Target, a GDSL-type esterase/lipase family protein from Flavobacterium sp.: MSGFQNIVLFGDSITQFWSNYDPDFFESNNLINKGISGQTTSQMLDRFDNDVIKLQPKTVVILAGINDIAENNGPIAIDAVLHNVHIMVEKALQYKIEVLLCSLLPANRFYWNPKIQPASKVLELNSLLKNYANTNALIFVDFFTAMVDTSNGLLHNYGTDGVHPNLEGYLKMKSILDPYLKS

Starting minibinder, 91 residues: NEAAKNDLTPSQRKKFEAAIEQLEEAEKQAAKGDQEEFRAILAYLANMLMELKVNGVEDDQKLFKKKLKGLIENLDEEDAEEVKEIFKPVL

The site is mostly loops. Target Arg109, Tyr111 and Trp112 offer a charge and two aromatic rings, Ser37, Asn72, Asp161 and His164 offer polar groups, and a helix contributes Gln16, Phe17 and Asn20. The binder meets this surface with helices 2 and 3. All structures and effects on binding here come from computation, not experiment. Each mutant is made from and compared with the parent, the best design so far.

If the binder is given Ile41Tyr, it is predicted to bind the target far worse. In the parent, Ile41 on helix 3 rests against target Tyr111. The mutant cannot be placed reliably on the target, so its contacts are unknown, but a phenol ring may be too bulky for this spot.

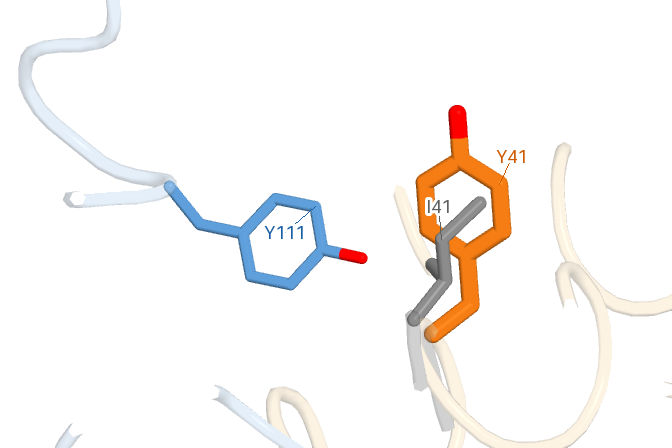
Ile41Tyr beside target Tyr111, with the old side chain gray, the new one orange and target residues blue, as in all close-ups. Throughout, dashed lines are the polar contacts of just the one model drawn; some don't hold up in repeat predictions, and the text doesn't count them.

Predicted affinity after Gln22Asn and Glu37Arg stands far below that of the parent. Gln22 on helix 2 only grazes target Tyr111, whereas Glu37 on helix 3 hydrogen-bonds to it and forms a salt bridge with target Arg109. No dependable binding mode emerges. Repulsion between two arginines is a plausible cause, although the mutations are not tested separately.

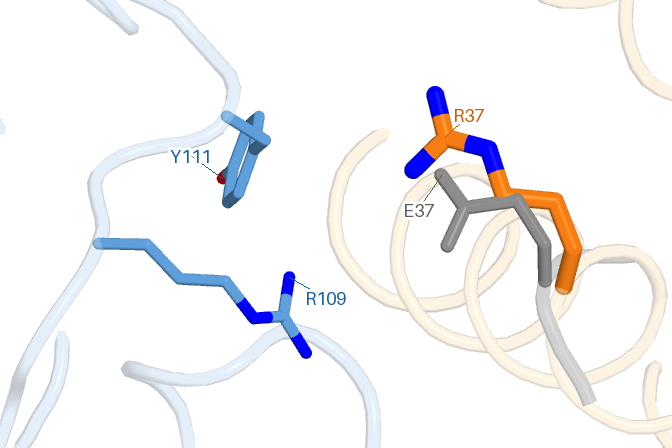
Glu37Arg with target Arg109 and Tyr111.

Given Met50His, the model would expect greatly diminished binding. Met50 on helix 3 lies against target Phe17 and Asn20. The mutant's placement is uncertain, but a rigid, polar imidazole probably substitutes poorly for a flexible thioether that can mould itself to an aromatic ring.

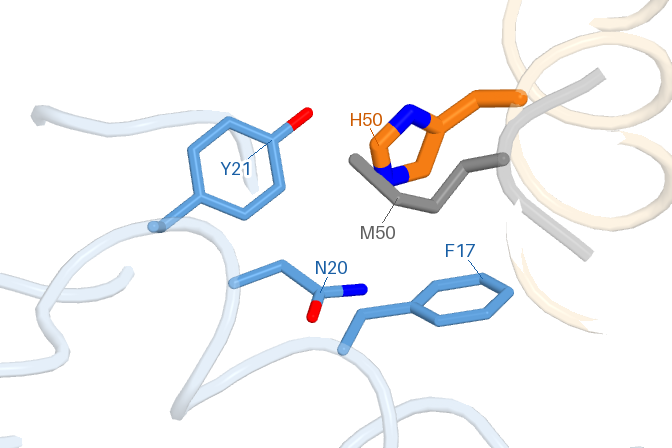
Met50His with target Phe17, Asn20 and Tyr21.

For this binder, Met50Val with Glu51Met is predicted to hinder binding. Both parent residues touch target Phe17 from helix 3, and Glu51 also contacts and hydrogen-bonds to target Ser37. Valine has less reach, and methionine lacks the carboxylate. Either could matter, and the modelled complex is too uncertain to tell.

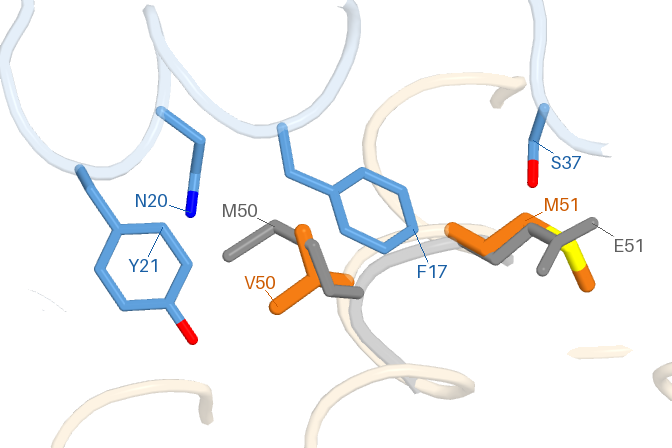
Met50Val and Glu51Met with target Phe17, Asn20, Tyr21 and Ser37.

With Asn47Leu, the binder is expected to bind much more weakly. Asn47, midway along the contact face of helix 3, hydrogen-bonds to target Asp161 and sits against target His164. The new contacts are unresolved. Leucine is similar in size but its side chain cannot donate a hydrogen bond, which suggests that polarity matters here.

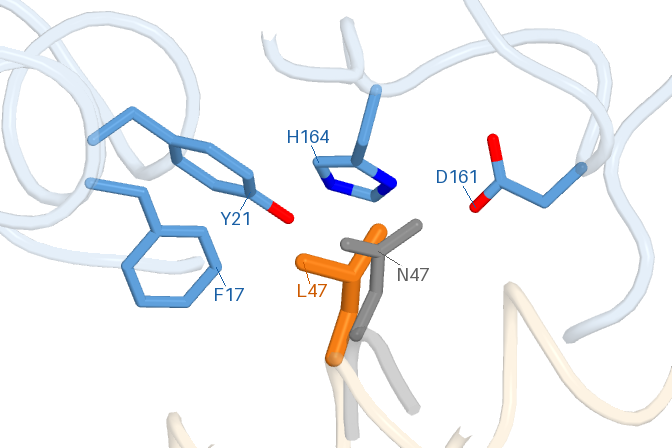
Asn47Leu with target Phe17, Tyr21, Asp161 and His164.

Computed affinity after Met50Trp and Glu51Tyr falls far below the parent's. Two large rings replace the flexible chains that fit around target Phe17, Asn20 and Ser37, and the mutant finds no convincing position. Crowding is possible, though neither mutation can be blamed individually.

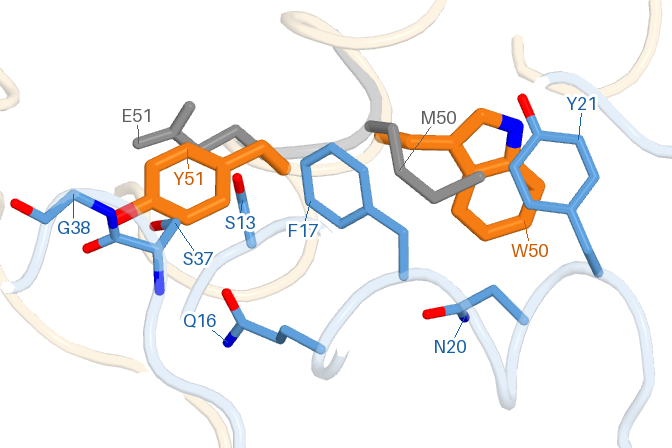
Met50Trp and Glu51Tyr laid onto the parent's pose, near target Gln16, Phe17, Asn20, Tyr21 and Ser37.

Given Lys15Val and Asn47Leu, binding is expected to be sharply reduced. Lys15 on helix 2 lies against target Trp112 in the parent, and Asn47 bonds to target Asp161. The mutant's geometry is unsettled. Since Asn47Leu alone already brings a large predicted loss, this says little about valine at position 15.

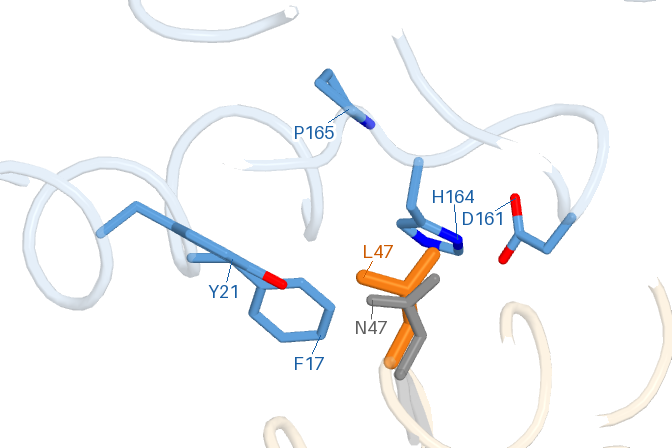
Asn47Leu laid onto the parent's pose, near target Phe17, Tyr21, Asp161, His164 and Pro165.

Together, Arg39His and Asn55Leu strongly hinder modelled binding. On helix 3, Arg39 merely brushes target Thr160, while Asn55 hydrogen-bonds to target Ser37. Removing that amide seems the likelier cause, but two simultaneous mutations and no trustworthy complex leave the question open.

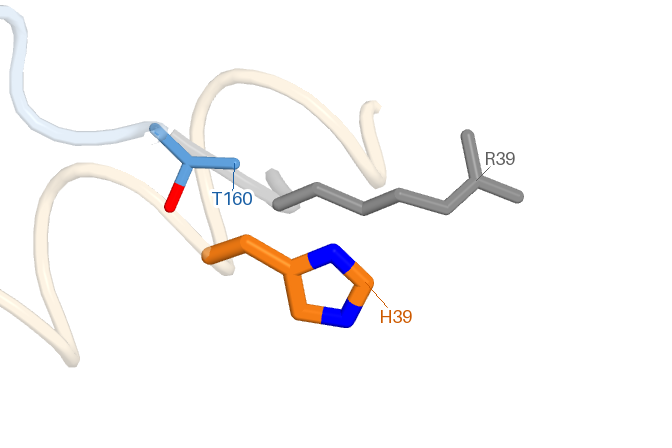
Arg39His with target Thr160.

If the binder carries Asn47Tyr, it is predicted to bind worse. No clear docking shows what becomes of the contacts with target Asp161 and His164. Tyrosine can donate a hydrogen bond, but from much farther out than asparagine. Taken with the leucine mutant, this suggests a need for a side chain both short and polar.

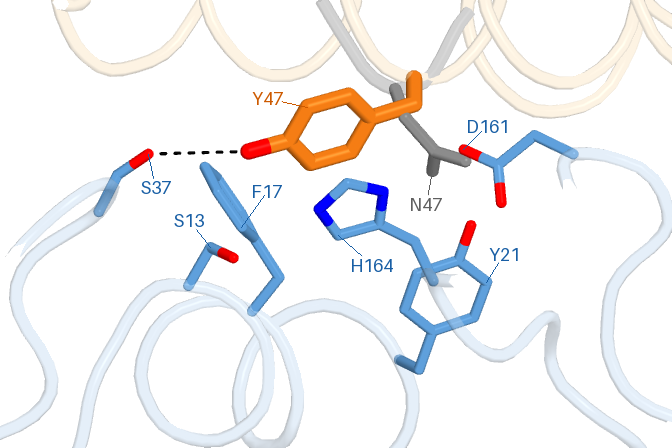
Asn47Tyr with target Ser13, Phe17, Tyr21, Ser37, Asp161 and His164.

Predicted affinity after Glu51Ala lies far beneath that of the parent. A methyl group cannot hydrogen-bond to target Ser37 and offers little surface to target Phe17. The mutant's arrangement is uncertain, but this single mutation indicates that Glu51 matters, whether through its carboxylate, its packing or both.

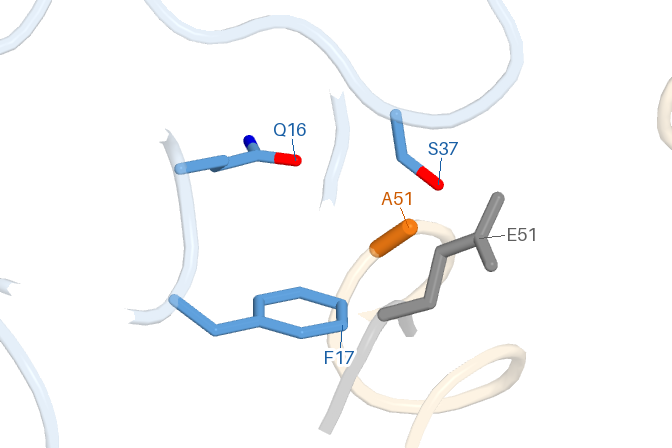
Glu51Ala with target Gln16, Phe17 and Ser37.

Given Glu36His, the model would expect weaker binding. Glu36 on helix 3 makes only glancing contact with target His156, yet the mutant has no well-defined position on the target. The contacts do not explain this result.

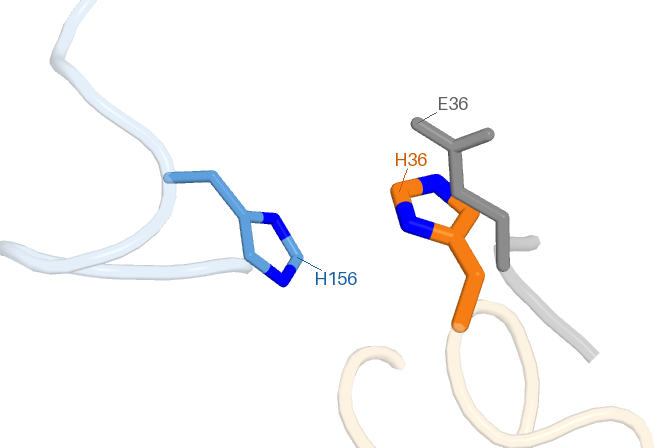
Glu36His with target His156.

For this binder, Tyr44Trp is predicted to be roughly binding-neutral. Tyr44 on helix 3 presses against target Tyr111 and Trp112, while the new tryptophan keeps only the Tyr111 contact. A larger aromatic ring appears tolerated without offering an advantage. The starting design remains the parent.

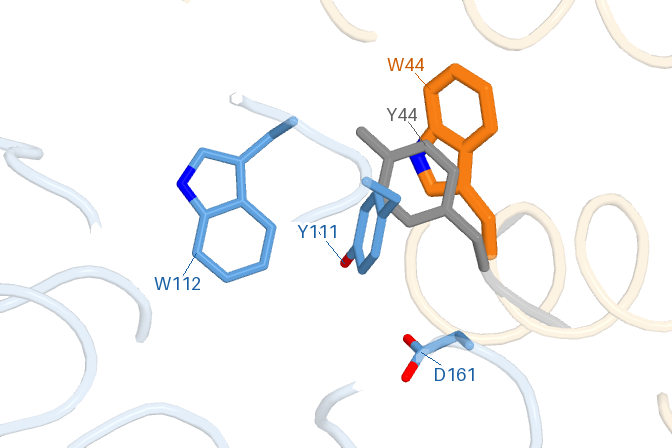
Tyr44Trp with target Tyr111, Trp112 and Asp161.

If the binder is given Ser11Gly and Tyr44Phe, it is expected to bind far better. Position 11 on helix 2 skims target Asn72 before and after, and Phe44 retains the contacts with target Tyr111 and Trp112. Elsewhere, binder Gln22 gains a hydrogen bond to the Tyr111 backbone, and binder Glu37 now also packs against that residue. Dropping the hydroxyl at position 44 may let the rings settle together, but the glycine could contribute too. Both mutations carry forward into the new parent.

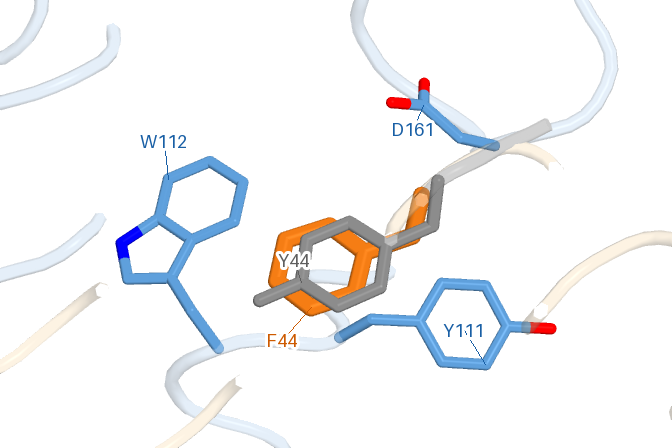
Tyr44Phe with target Tyr111, Trp112 and Asp161.

Modelled affinity after Phe16Ile and Glu37Asp stands far below that of the new parent. Binder position 16 on helix 2 has no persistent target contact in either form. Asp37 keeps the salt bridge to target Arg109 but loses both the hydrogen bond and the packing with target Tyr111, while binder Phe44 picks up a contact with target Asp161. Aspartate, one methylene shorter, seems unable to serve both partners, though Phe16Ile might also disturb the binder's fold. Neither mutation is kept.

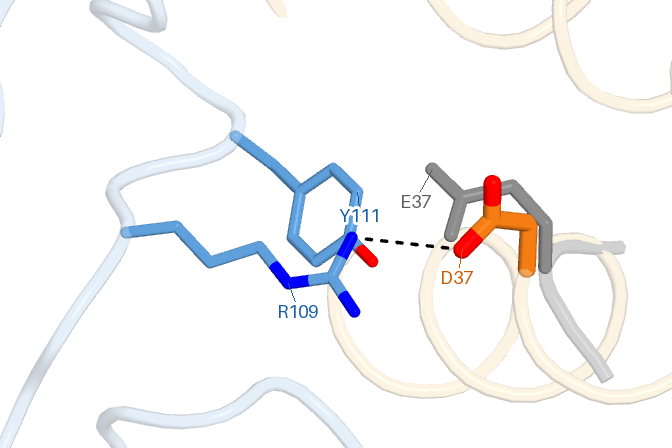
Glu37Asp with target Arg109 and Tyr111.

Given Lys15His, the model would expect improved binding. Like the lysine, His15 lies against target Trp112, and it adds hydrogen bonds to that residue and to target Asn72. Binder Lys14 now touches Asn72 and bonds to the backbone of target Glu71 and Asn72, while binder Gln22 loses its bond to the target Tyr111 backbone. A compact ring that can both donate and accept hydrogen bonds appears to suit this partly aromatic, partly polar patch. This mutant becomes the parent.

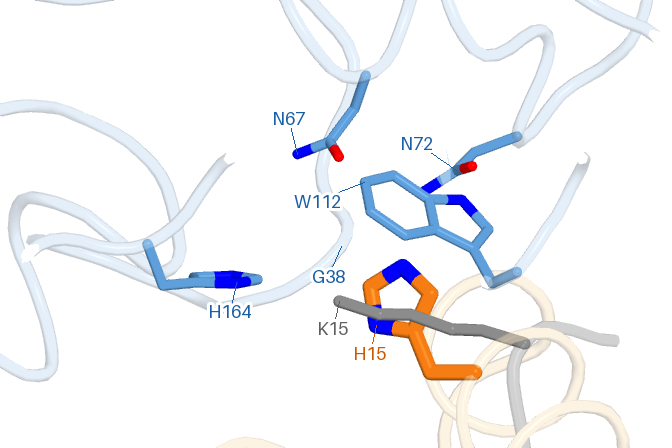
Lys15His with target Gly38, Asn67, Asn72, Trp112 and His164.

For this binder, Glu37Ala is computed to hinder binding severely. Alanine removes the carboxylate that pairs with target Arg109 and bonds to target Tyr111, along with much of the chain that lies against the tyrosine. The mutant yields no reliable complex, consistent with Glu37 acting as an anchor. The parent is retained.

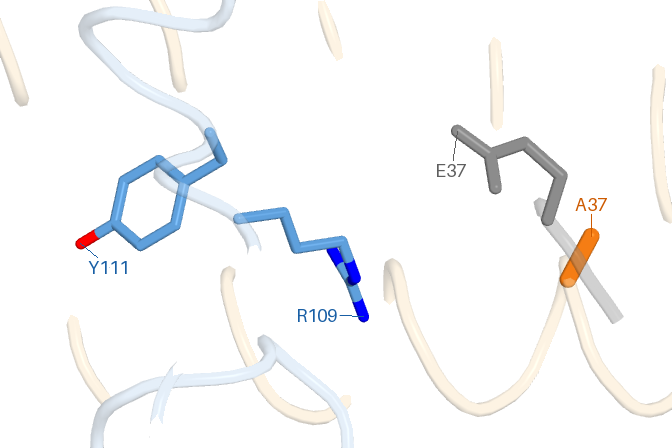
Glu37Ala with target Arg109 and Tyr111.

The best design overall carries Ser11Gly, Lys15His and Tyr44Phe. It is predicted to bind far better than the starting design, and its interface is modelled with confidence.

Final sequence: NEAAKNDLTPGQRKHFEAAIEQLEEAEKQAAKGDQEEFRAILAFLANMLMELKVNGVEDDQKLFKKKLKGLIENLDEEDAEEVKEIFKPVL

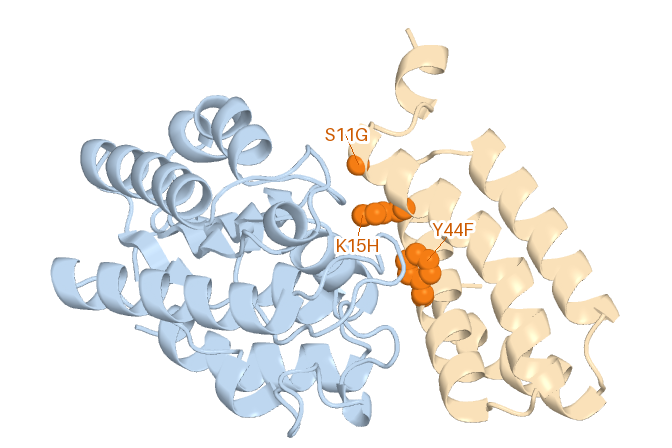
The whole final complex, with the target pale blue, the binder pale orange and the side chains that differ from the start as orange spheres.

Against this target, the predictions favor a helix 3 that combines polar anchors with closely fitted packing. The anchors are a glutamate at binder position 37, long enough to reach both target Arg109 and Tyr111, an asparagine at 47 for target Asp161, and a glutamate at 51 for target Ser37 and Phe17. Binder Asn55, which bonds to target Gln16 and Ser37 in the final design, probably belongs with them, though it is mutated only in a pair.

For packing, the predictions favor isoleucine at 41 against target Tyr111, a flexible methionine at 50 against target Phe17, Asn20 and Tyr21, and an aromatic ring at 44 against target Tyr111 and Trp112. Phenylalanine does best there, with the caveat that it is seen only alongside Gly11. On helix 2, histidine at 15 is preferred for engaging target Asn72 and Trp112 together. The changes to avoid, on these predictions, are shortening Glu37 or reversing its charge, putting tyrosine at 41 or histidine at 50, and trading the polar anchors for nonpolar or bulky aromatic side chains.